A surface that mixes exposed hydrocarbon with charged and polar groups poses a double problem: a binder must cover the greasy patches closely while leaving the polar groups partners to replace the water they lose. The site considered here, formed by helices and loops of a bacterial DUF3795 domain-containing protein, was such a surface, and the binder was a nanobody.

Target sequence: MAKNIACCGLDCDECLAYKATVSNSDELRKQTADQWSKMFNGNIEPETINCLGCKSEVLFSHCNVCEIRKCSLDKGLDNCGKCSQFSCETVEGVLQHAPEARVNLERIKNFQ

Starting nanobody: QVQLQESGGGLVQAGGSLRLSCAASGRTSSLEIMGWFRQAPGKEREFVATVVVRSDPLVYADFVKGRFTLSRDNAKNMVYLQMNSLKPEDTAVYYCGAATRYYYNYGRRLEYYWGQGTQVTVSS

In silico complex, binder last:
Amino acid sequence: MAKNIACCGLDCDECLAYKATVSNSDELRKQTADQWSKMFNGNIEPETINCLGCKSEVLFSHCNVCEIRKCSLDKGLDNCGKCSQFSCETVEGVLQHAPEARVNLERIKNFQ
Amino acid sequence: QVQLQESGGGLVQAGGSLRLSCAASGRTSSLEIMGWFRQAPGKEREFVATVVVRSDPLVYADFVKGRFTLSRDNAKNMVYLQMNSLKPEDTAVYYCGAATRYYYNYGRRLEYYWGQGTQVTVSS
């Protein structure tokens, strides 16, 4: 059962950035930076690949502008599975491409 | 700016147990990760187990799952590694590692600090 769930339902334990951060793996940081540089048409430096989760003080820069994170935090929710409006159009932007995130949030919703 | 002090290493027979301790002191207010890494002769330092200090998830390397347990004393910035069912391949210098956050340009970065290491030797 996934225990480290982002606001959007993604499993941080499966995220390369989170893995790189918690294991202090320069190899994983380089791998992540290379992949994300291609994905976002940018030049992401390995030393910026740090993330300890949506609610932490250590975030990759994209997380600071994430609409789902902002909404969840503004409502005082751990994740969108605890939201009475689940699954709104905003979170569907992620869930349509991440079926595992949907499973995680639906499980959380069902255990409330 | 963070000092780390390990203890608890030693010589133990295969199948035995050891408990490592690490205390962090100094500027600990921005401490985000504490845990254990190890380095066997001729090998690179490898991840063993860490805890994310502010949210408490424990993370283990695949090779130690089920045999080692990380725990911590929040009040004293201490972490412990209970190592059970030790094998000769666990022989290494075990380093306490800690990461503190700081800001650089447009993001948050981590700076890593290391203890002096404590030797763990597992005889067959």

The structures and the effect of each mutation came from computational prediction, and nothing was measured. Each design was made from the best one so far, called the reference, and compared with it. Residues are numbered sequentially along each chain, without an antibody numbering scheme.

The first design carried Arg54Gln in the binder's CDR2, where the arginine only grazed target Glu57. The mutation left a predicted binder of about equal strength, and the reference was unchanged. Glutamine grazed the same glutamate, suggesting that so remote a positive charge had contributed little.

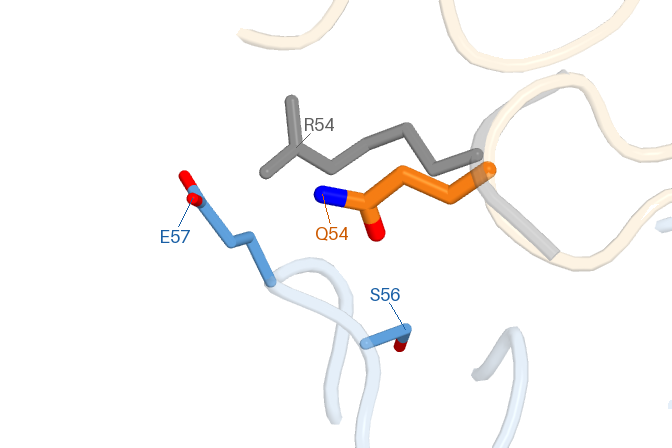
Arg54Gln near target Ser56 and Glu57, with the old side chain in gray, the new one in orange and target residues in blue. Only one of the repeated predictions is pictured each time, with dashes for its possible hydrogen bonds; the text goes by what most predictions agree on, which may be fewer bonds.

Tyr112Trp altered a CDR3 residue that lay against target Asn24 and hydrogen-bonded to Arg29 and the Thr21 backbone. The prediction read as a probable gain in affinity, and this design became the reference. Tryptophan gave up the tyrosine's hydrogen bonds but both rested on Asn24 and hydrogen-bonded to it. A broader ring with its own donor may have suited that amide better.

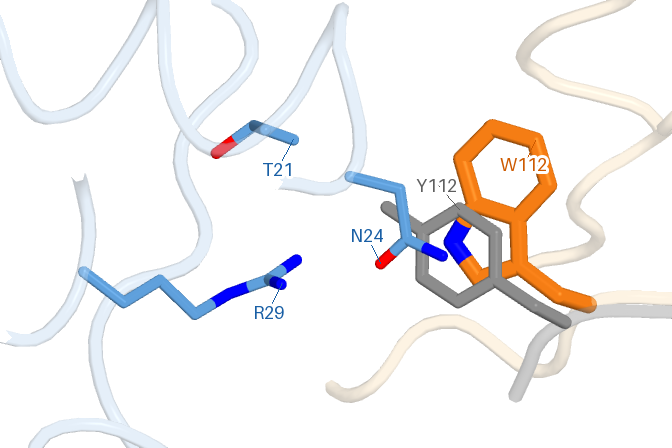
Tyr112Trp with target Thr21, Asn24 and Arg29.

Tyr106Leu replaced a CDR3 ring that brushed target Asn64. The variant's predicted affinity was similar to that of the reference, and it was not kept. Leucine made only glancing contact with target Ser61 and Asn64, as might be expected at the rim of an interface.

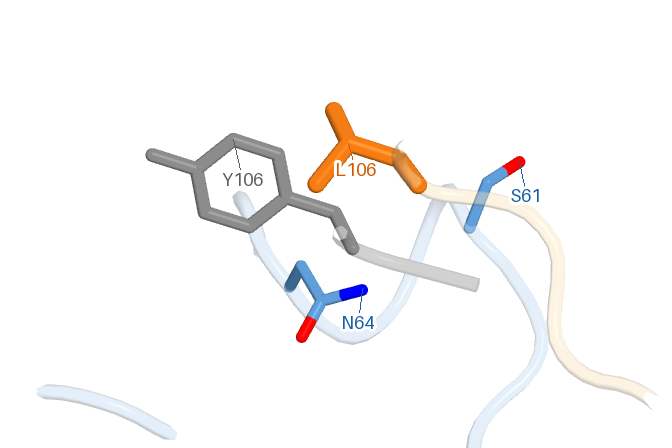
Tyr106Leu with target Ser61 and Asn64.

Ile33Val shortened a CDR1 side chain that sat against target Thr21 and Leu52. With this mutation, modelled binding held steady, and isoleucine stayed. Valine lost Thr21 but still reached Leu52, so the hydrophobic contact with the leucine was plausibly the more useful one.

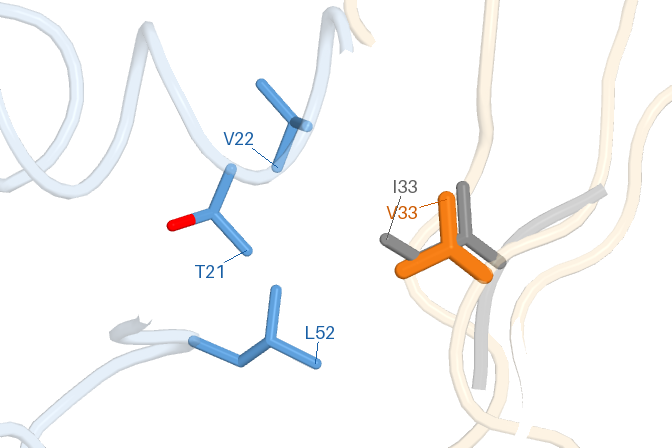
Ile33Val with target Thr21, Val22 and Leu52.

Arg108Met removed a CDR3 charge from beside target Glu57, which the arginine leaned on while hydrogen-bonding to its backbone. The result was predicted to be an equally good binder, and the reference stood. Methionine settled against target Val58 instead, and this nonpolar contact may have offset the lost polar one.

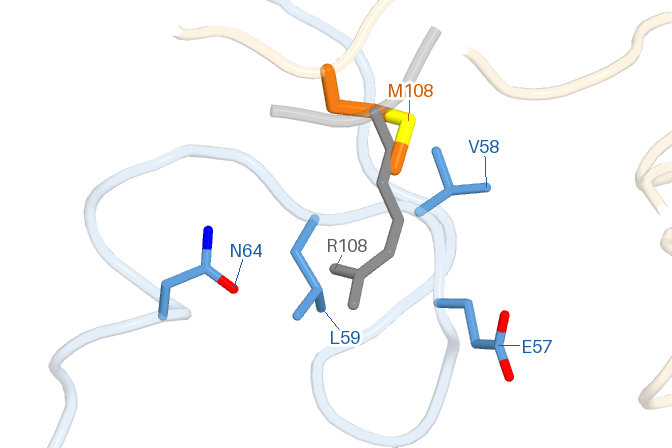
Arg108Met with target Glu57, Val58, Leu59 and Asn64.

Thr50Ile changed a CDR2 residue that hydrogen-bonded to the backbone of target Val22. The computed verdict was a large loss in affinity, and the design was discarded. The complex could no longer be modelled with confidence. Isoleucine puts a larger hydrocarbon group in place of the hydroxyl, which could both crowd the target backbone and leave it without a partner.

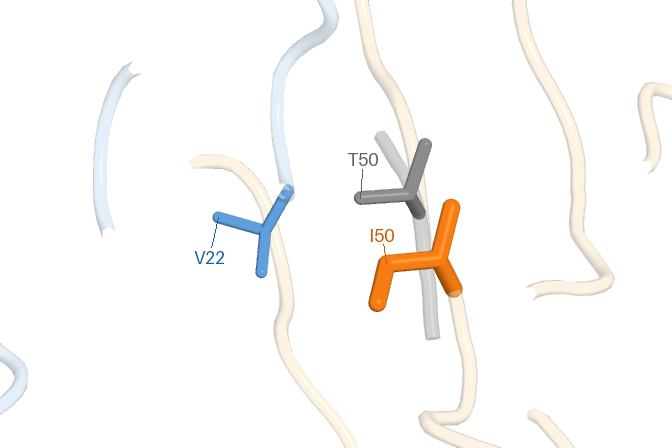
Thr50Ile with target Val22.

Leu110Tyr introduced an aromatic ring in CDR3, where leucine nestled against target Val58. Predicted affinity was far lower than that of the reference, so leucine remained. No reliable binding arrangement emerged, perhaps because a long, rigid phenol could not reproduce the fit of a branched aliphatic group.

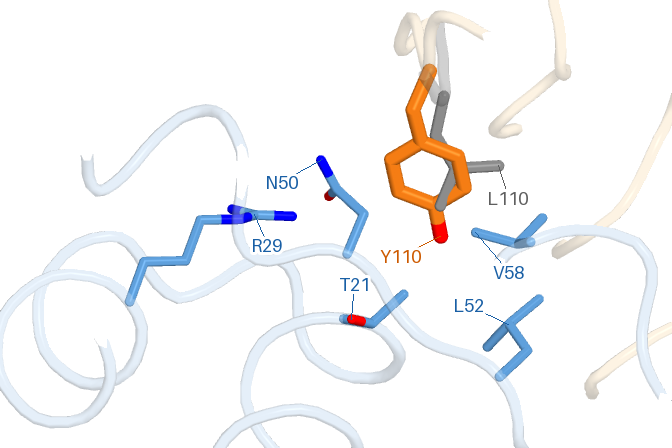
Leu110Tyr with target Thr21, Arg29, Asn50, Leu52 and Val58.

Arg101Tyr replaced a CDR3 arginine that lay along target Glu57 and, in the reference, formed a salt bridge with it. With tyrosine, modelled binding weakened, and the mutation was dropped. The ring contacted target Val58 instead, which apparently did not repay the loss of the ion pair.

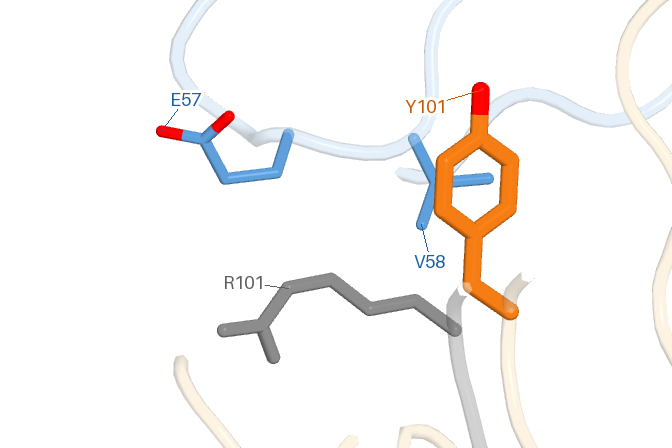
Arg101Tyr with target Glu57 and Val58.

Ile33Phe returned to the CDR1 residue touching target Thr21 and Leu52. It left a much weaker predicted binder and was rejected. The model found no dependable placement for the nanobody. Since valine had been tolerated, the likely explanation was a space that accepted a smaller hydrophobic group but could not hold a phenyl ring.

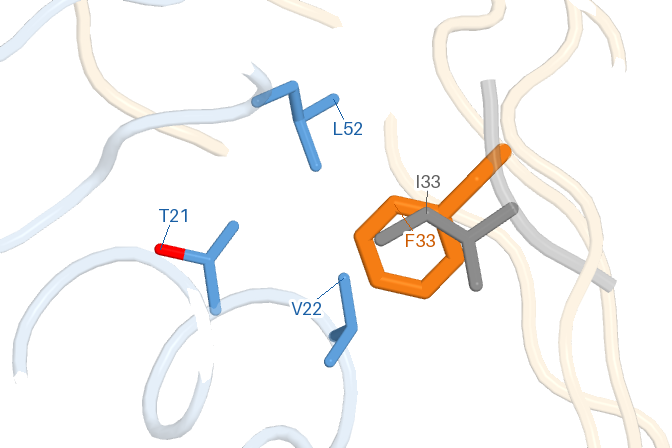
Ile33Phe with target Thr21, Val22 and Leu52.

Arg101Trp again replaced the binder arginine paired with target Glu57. The prediction pointed to a loss in affinity, and arginine was retained. Like tyrosine, tryptophan lay against target Val58. That different rings fared alike suggested that the missing charge mattered more than the choice of aromatic group.

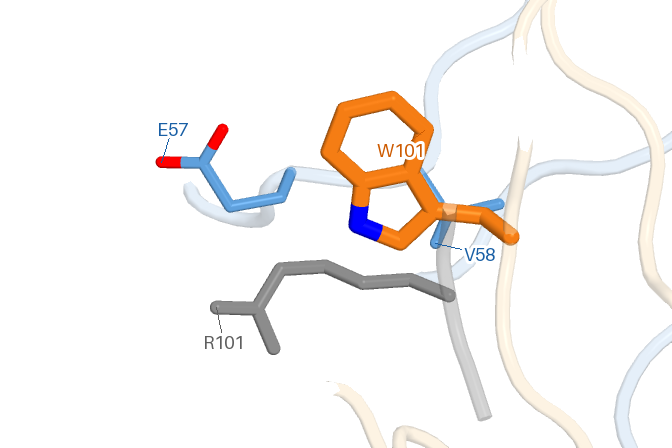
Arg101Trp with target Glu57 and Val58.

Trp112Asn exchanged the binder's indole, which covered and hydrogen-bonded to target Asn24, for a small amide. The variant's computed affinity was far lower, and tryptophan stayed. Its position on the target was too uncertain to interpret. Asparagine can also form hydrogen bonds, so the broad surface shared by tyrosine and tryptophan was probably what it lacked.

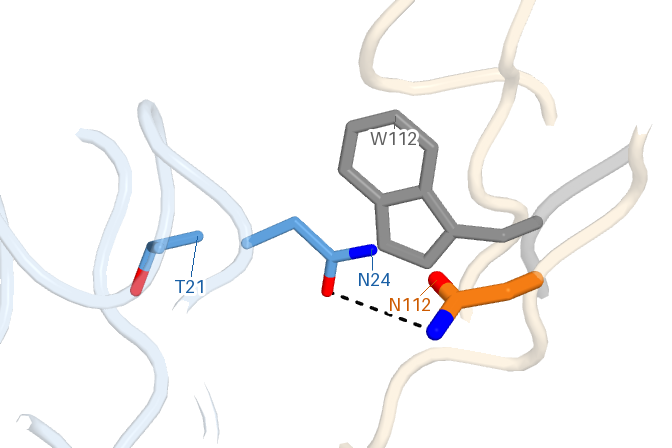
Trp112Asn with target Thr21 and Asn24.

Arg108Lys kept the charge of the binder residue that contacted target Glu57 and bonded to its backbone. With lysine, predicted binding was essentially unchanged, as was the reference. Lysine still rested on Glu57 but made no backbone hydrogen bond. Together with the methionine result, this implied that the bond was dispensable.

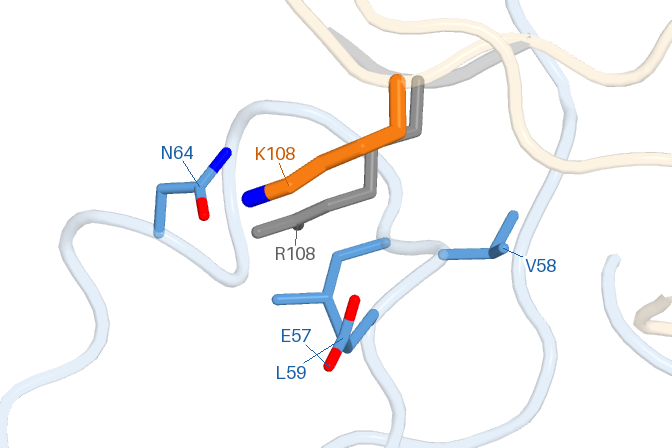
Arg108Lys with target Glu57, Val58, Leu59 and Asn64.

Arg109Glu reversed a CDR3 charge that only skimmed target Glu47 and Asn50. It left the binder about as strong in the prediction and was not adopted. Glutamate skimmed the same residues. The absence of a clear penalty near an acidic group suggested that this side chain was largely surrounded by water.

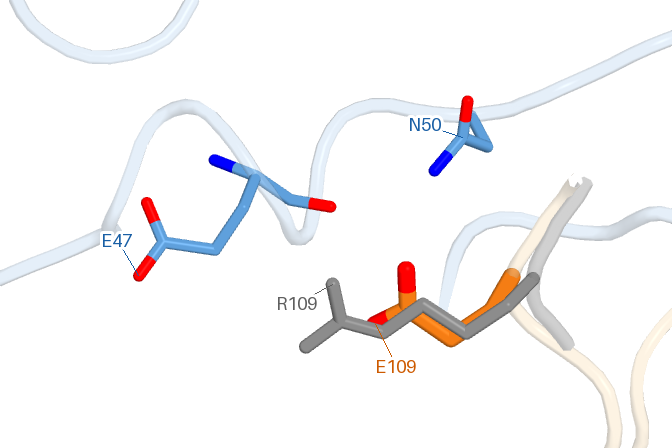
Arg109Glu with target Glu47 and Asn50.

Leu110Asn put a polar group of similar size in place of the binder leucine on target Val58. The model indicated a probable loss in affinity, and the design was set aside. Asparagine held no lasting contact, and binder Arg108 also lost its contact and backbone hydrogen bond with target Glu57. The leucine may therefore have steadied this stretch of CDR3.

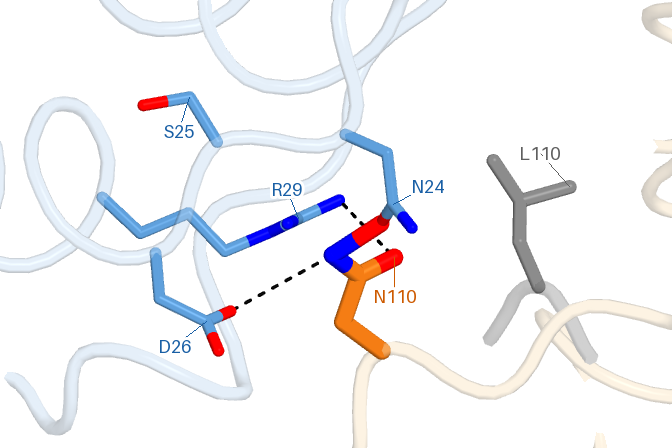
Leu110Asn, with the old binder laid onto the new pose, shown with target Asn24, Ser25, Asp26 and Arg29.

Leu110His offered target Val58 an imidazole in place of the same leucine. Predicted affinity fell far below that of the reference, which was kept, and no trustworthy complex was obtained. All the replacements tried here were more polar than leucine, and both rings fared worse than the amide, so shape and hydrophobicity probably each mattered.

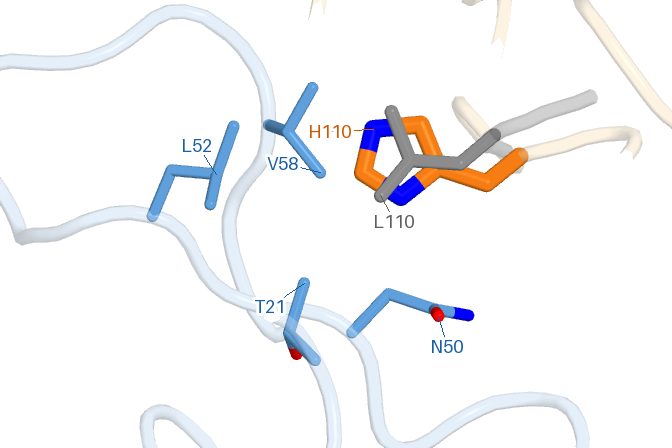
Leu110His with target Thr21, Asn50, Leu52 and Val58.

Pro57Asn changed a CDR2 proline that made only faint contact with target Tyr18. With this mutation, modelled binding improved, and the design became the reference. Asparagine hydrogen-bonded to target Asp13 and Tyr18, although binder Arg108 lost its bond to the backbone of target Glu57. An amide can both donate and accept hydrogen bonds, and it probably engaged polar groups that proline had left unused.

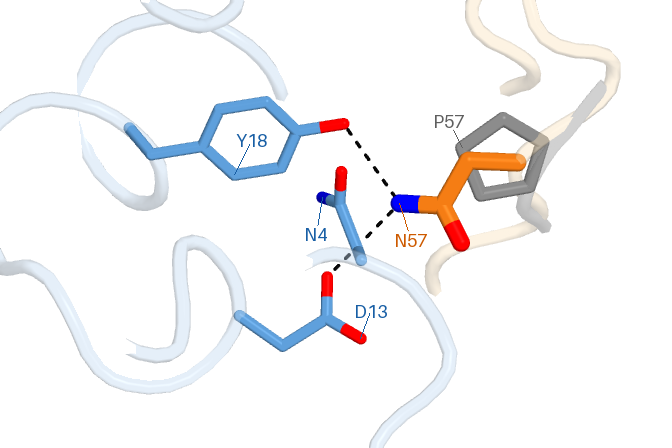
Pro57Asn with target Asn4, Asp13 and Tyr18.

Ser55Asn altered a nearby CDR2 residue with no persistent target contact. It left a stronger predicted binder, which became the reference. The asparagine itself merely brushed target Asn4, but binder Arg54 now lay against target Lys55 and Ser56. The benefit may have been indirect, arising from a change in how the loop sat.

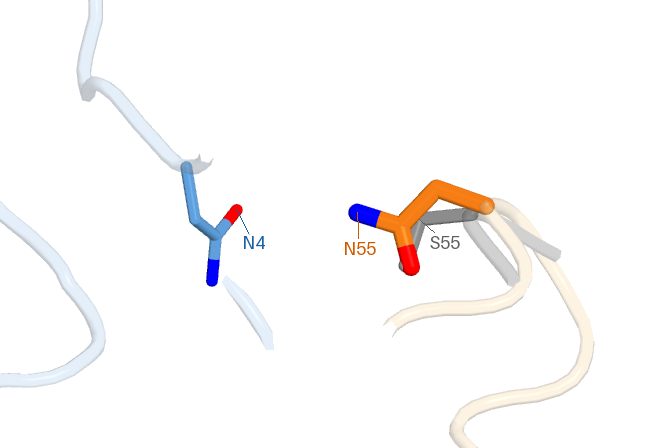
Ser55Asn with target Asn4.

Arg109Lys modified a CDR3 arginine that, in this reference, rested against target Glu47. The prediction showed no real difference in affinity, and arginine stayed. Lysine made no sustained contact, and binder Val52 lost touch with target Leu52. As with glutamate, the identity of the side chain at position 109 seemed to matter little.

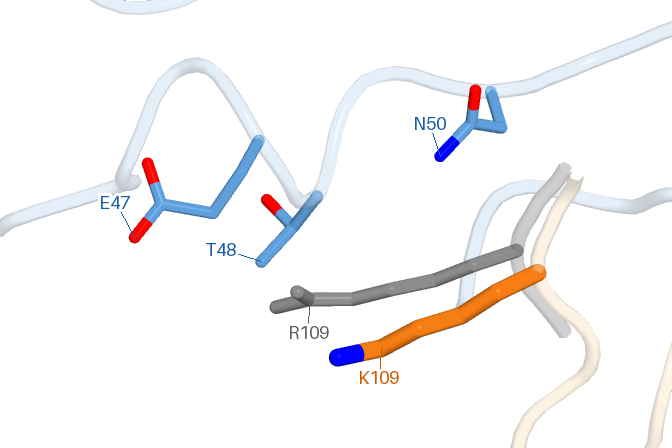
Arg109Lys with target Glu47, Thr48 and Asn50.

Ala99Asn enlarged a CDR3 residue that had no regular contact with the target. The variant's predicted affinity was lower, and alanine was retained. Asparagine did not engage the target either, so the contacts offered no explanation, though a larger polar group might have disturbed the base of the loop.

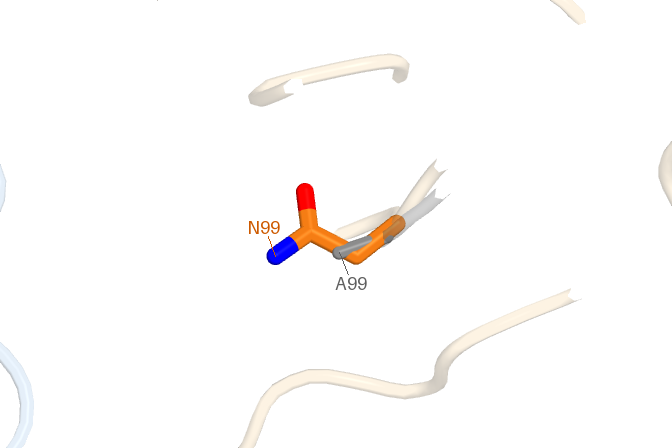
Ala99Asn, with no target residue close enough to be drawn.

The best design thus combined Tyr112Trp, Pro57Asn and Ser55Asn. It was predicted to bind far better than the starting nanobody, although its interface was modelled with only moderate confidence.

Final nanobody: QVQLQESGGGLVQAGGSLRLSCAASGRTSSLEIMGWFRQAPGKEREFVATVVVRNDNLVYADFVKGRFTLSRDNAKNMVYLQMNSLKPEDTAVYYCGAATRYYYNYGRRLEWYWGQGTQVTVSS

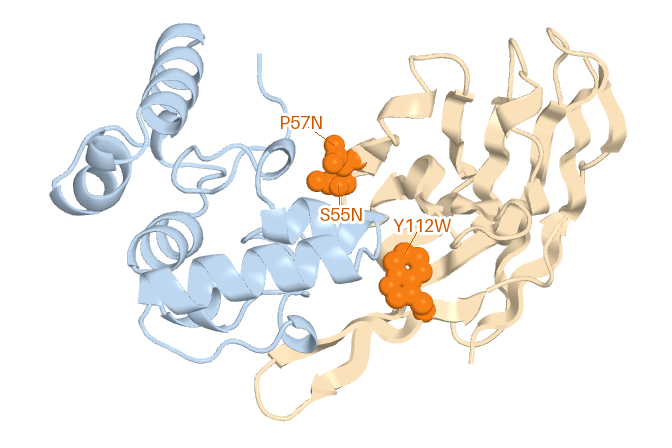
The final complex, with the target in pale blue, the binder in pale orange and the side chains that differ from the start as orange spheres.

The predictions favored compact aliphatic groups against the target's hydrophobic patch: isoleucine or valine at binder position 33 for target Leu52, and leucine at 110 for target Val58. Around the patch they favored matched polar partners, with binder Thr50 bonding to the backbone of target Val22, binder Arg101 pairing with target Glu57, and binder Asn57 reaching target Asp13 and Tyr18. Position 112 called for a large aromatic group over target Asn24, with tryptophan the best tried, and asparagine at binder position 55 appeared to help through its neighbor. Binder Glu32, Phe37, Phe47, Val52 and Val59 also lined the interface but were never varied.

Binder positions 106, 108 and 109 tolerated the replacements tried, as did 54 before its loop was altered. The predictions argued against rings at binder positions 33 and 110, a polar group at 110, a small residue at 112 and asparagine at 99, and against trading the hydroxyl of Thr50 or the charge of Arg101 for hydrophobic bulk.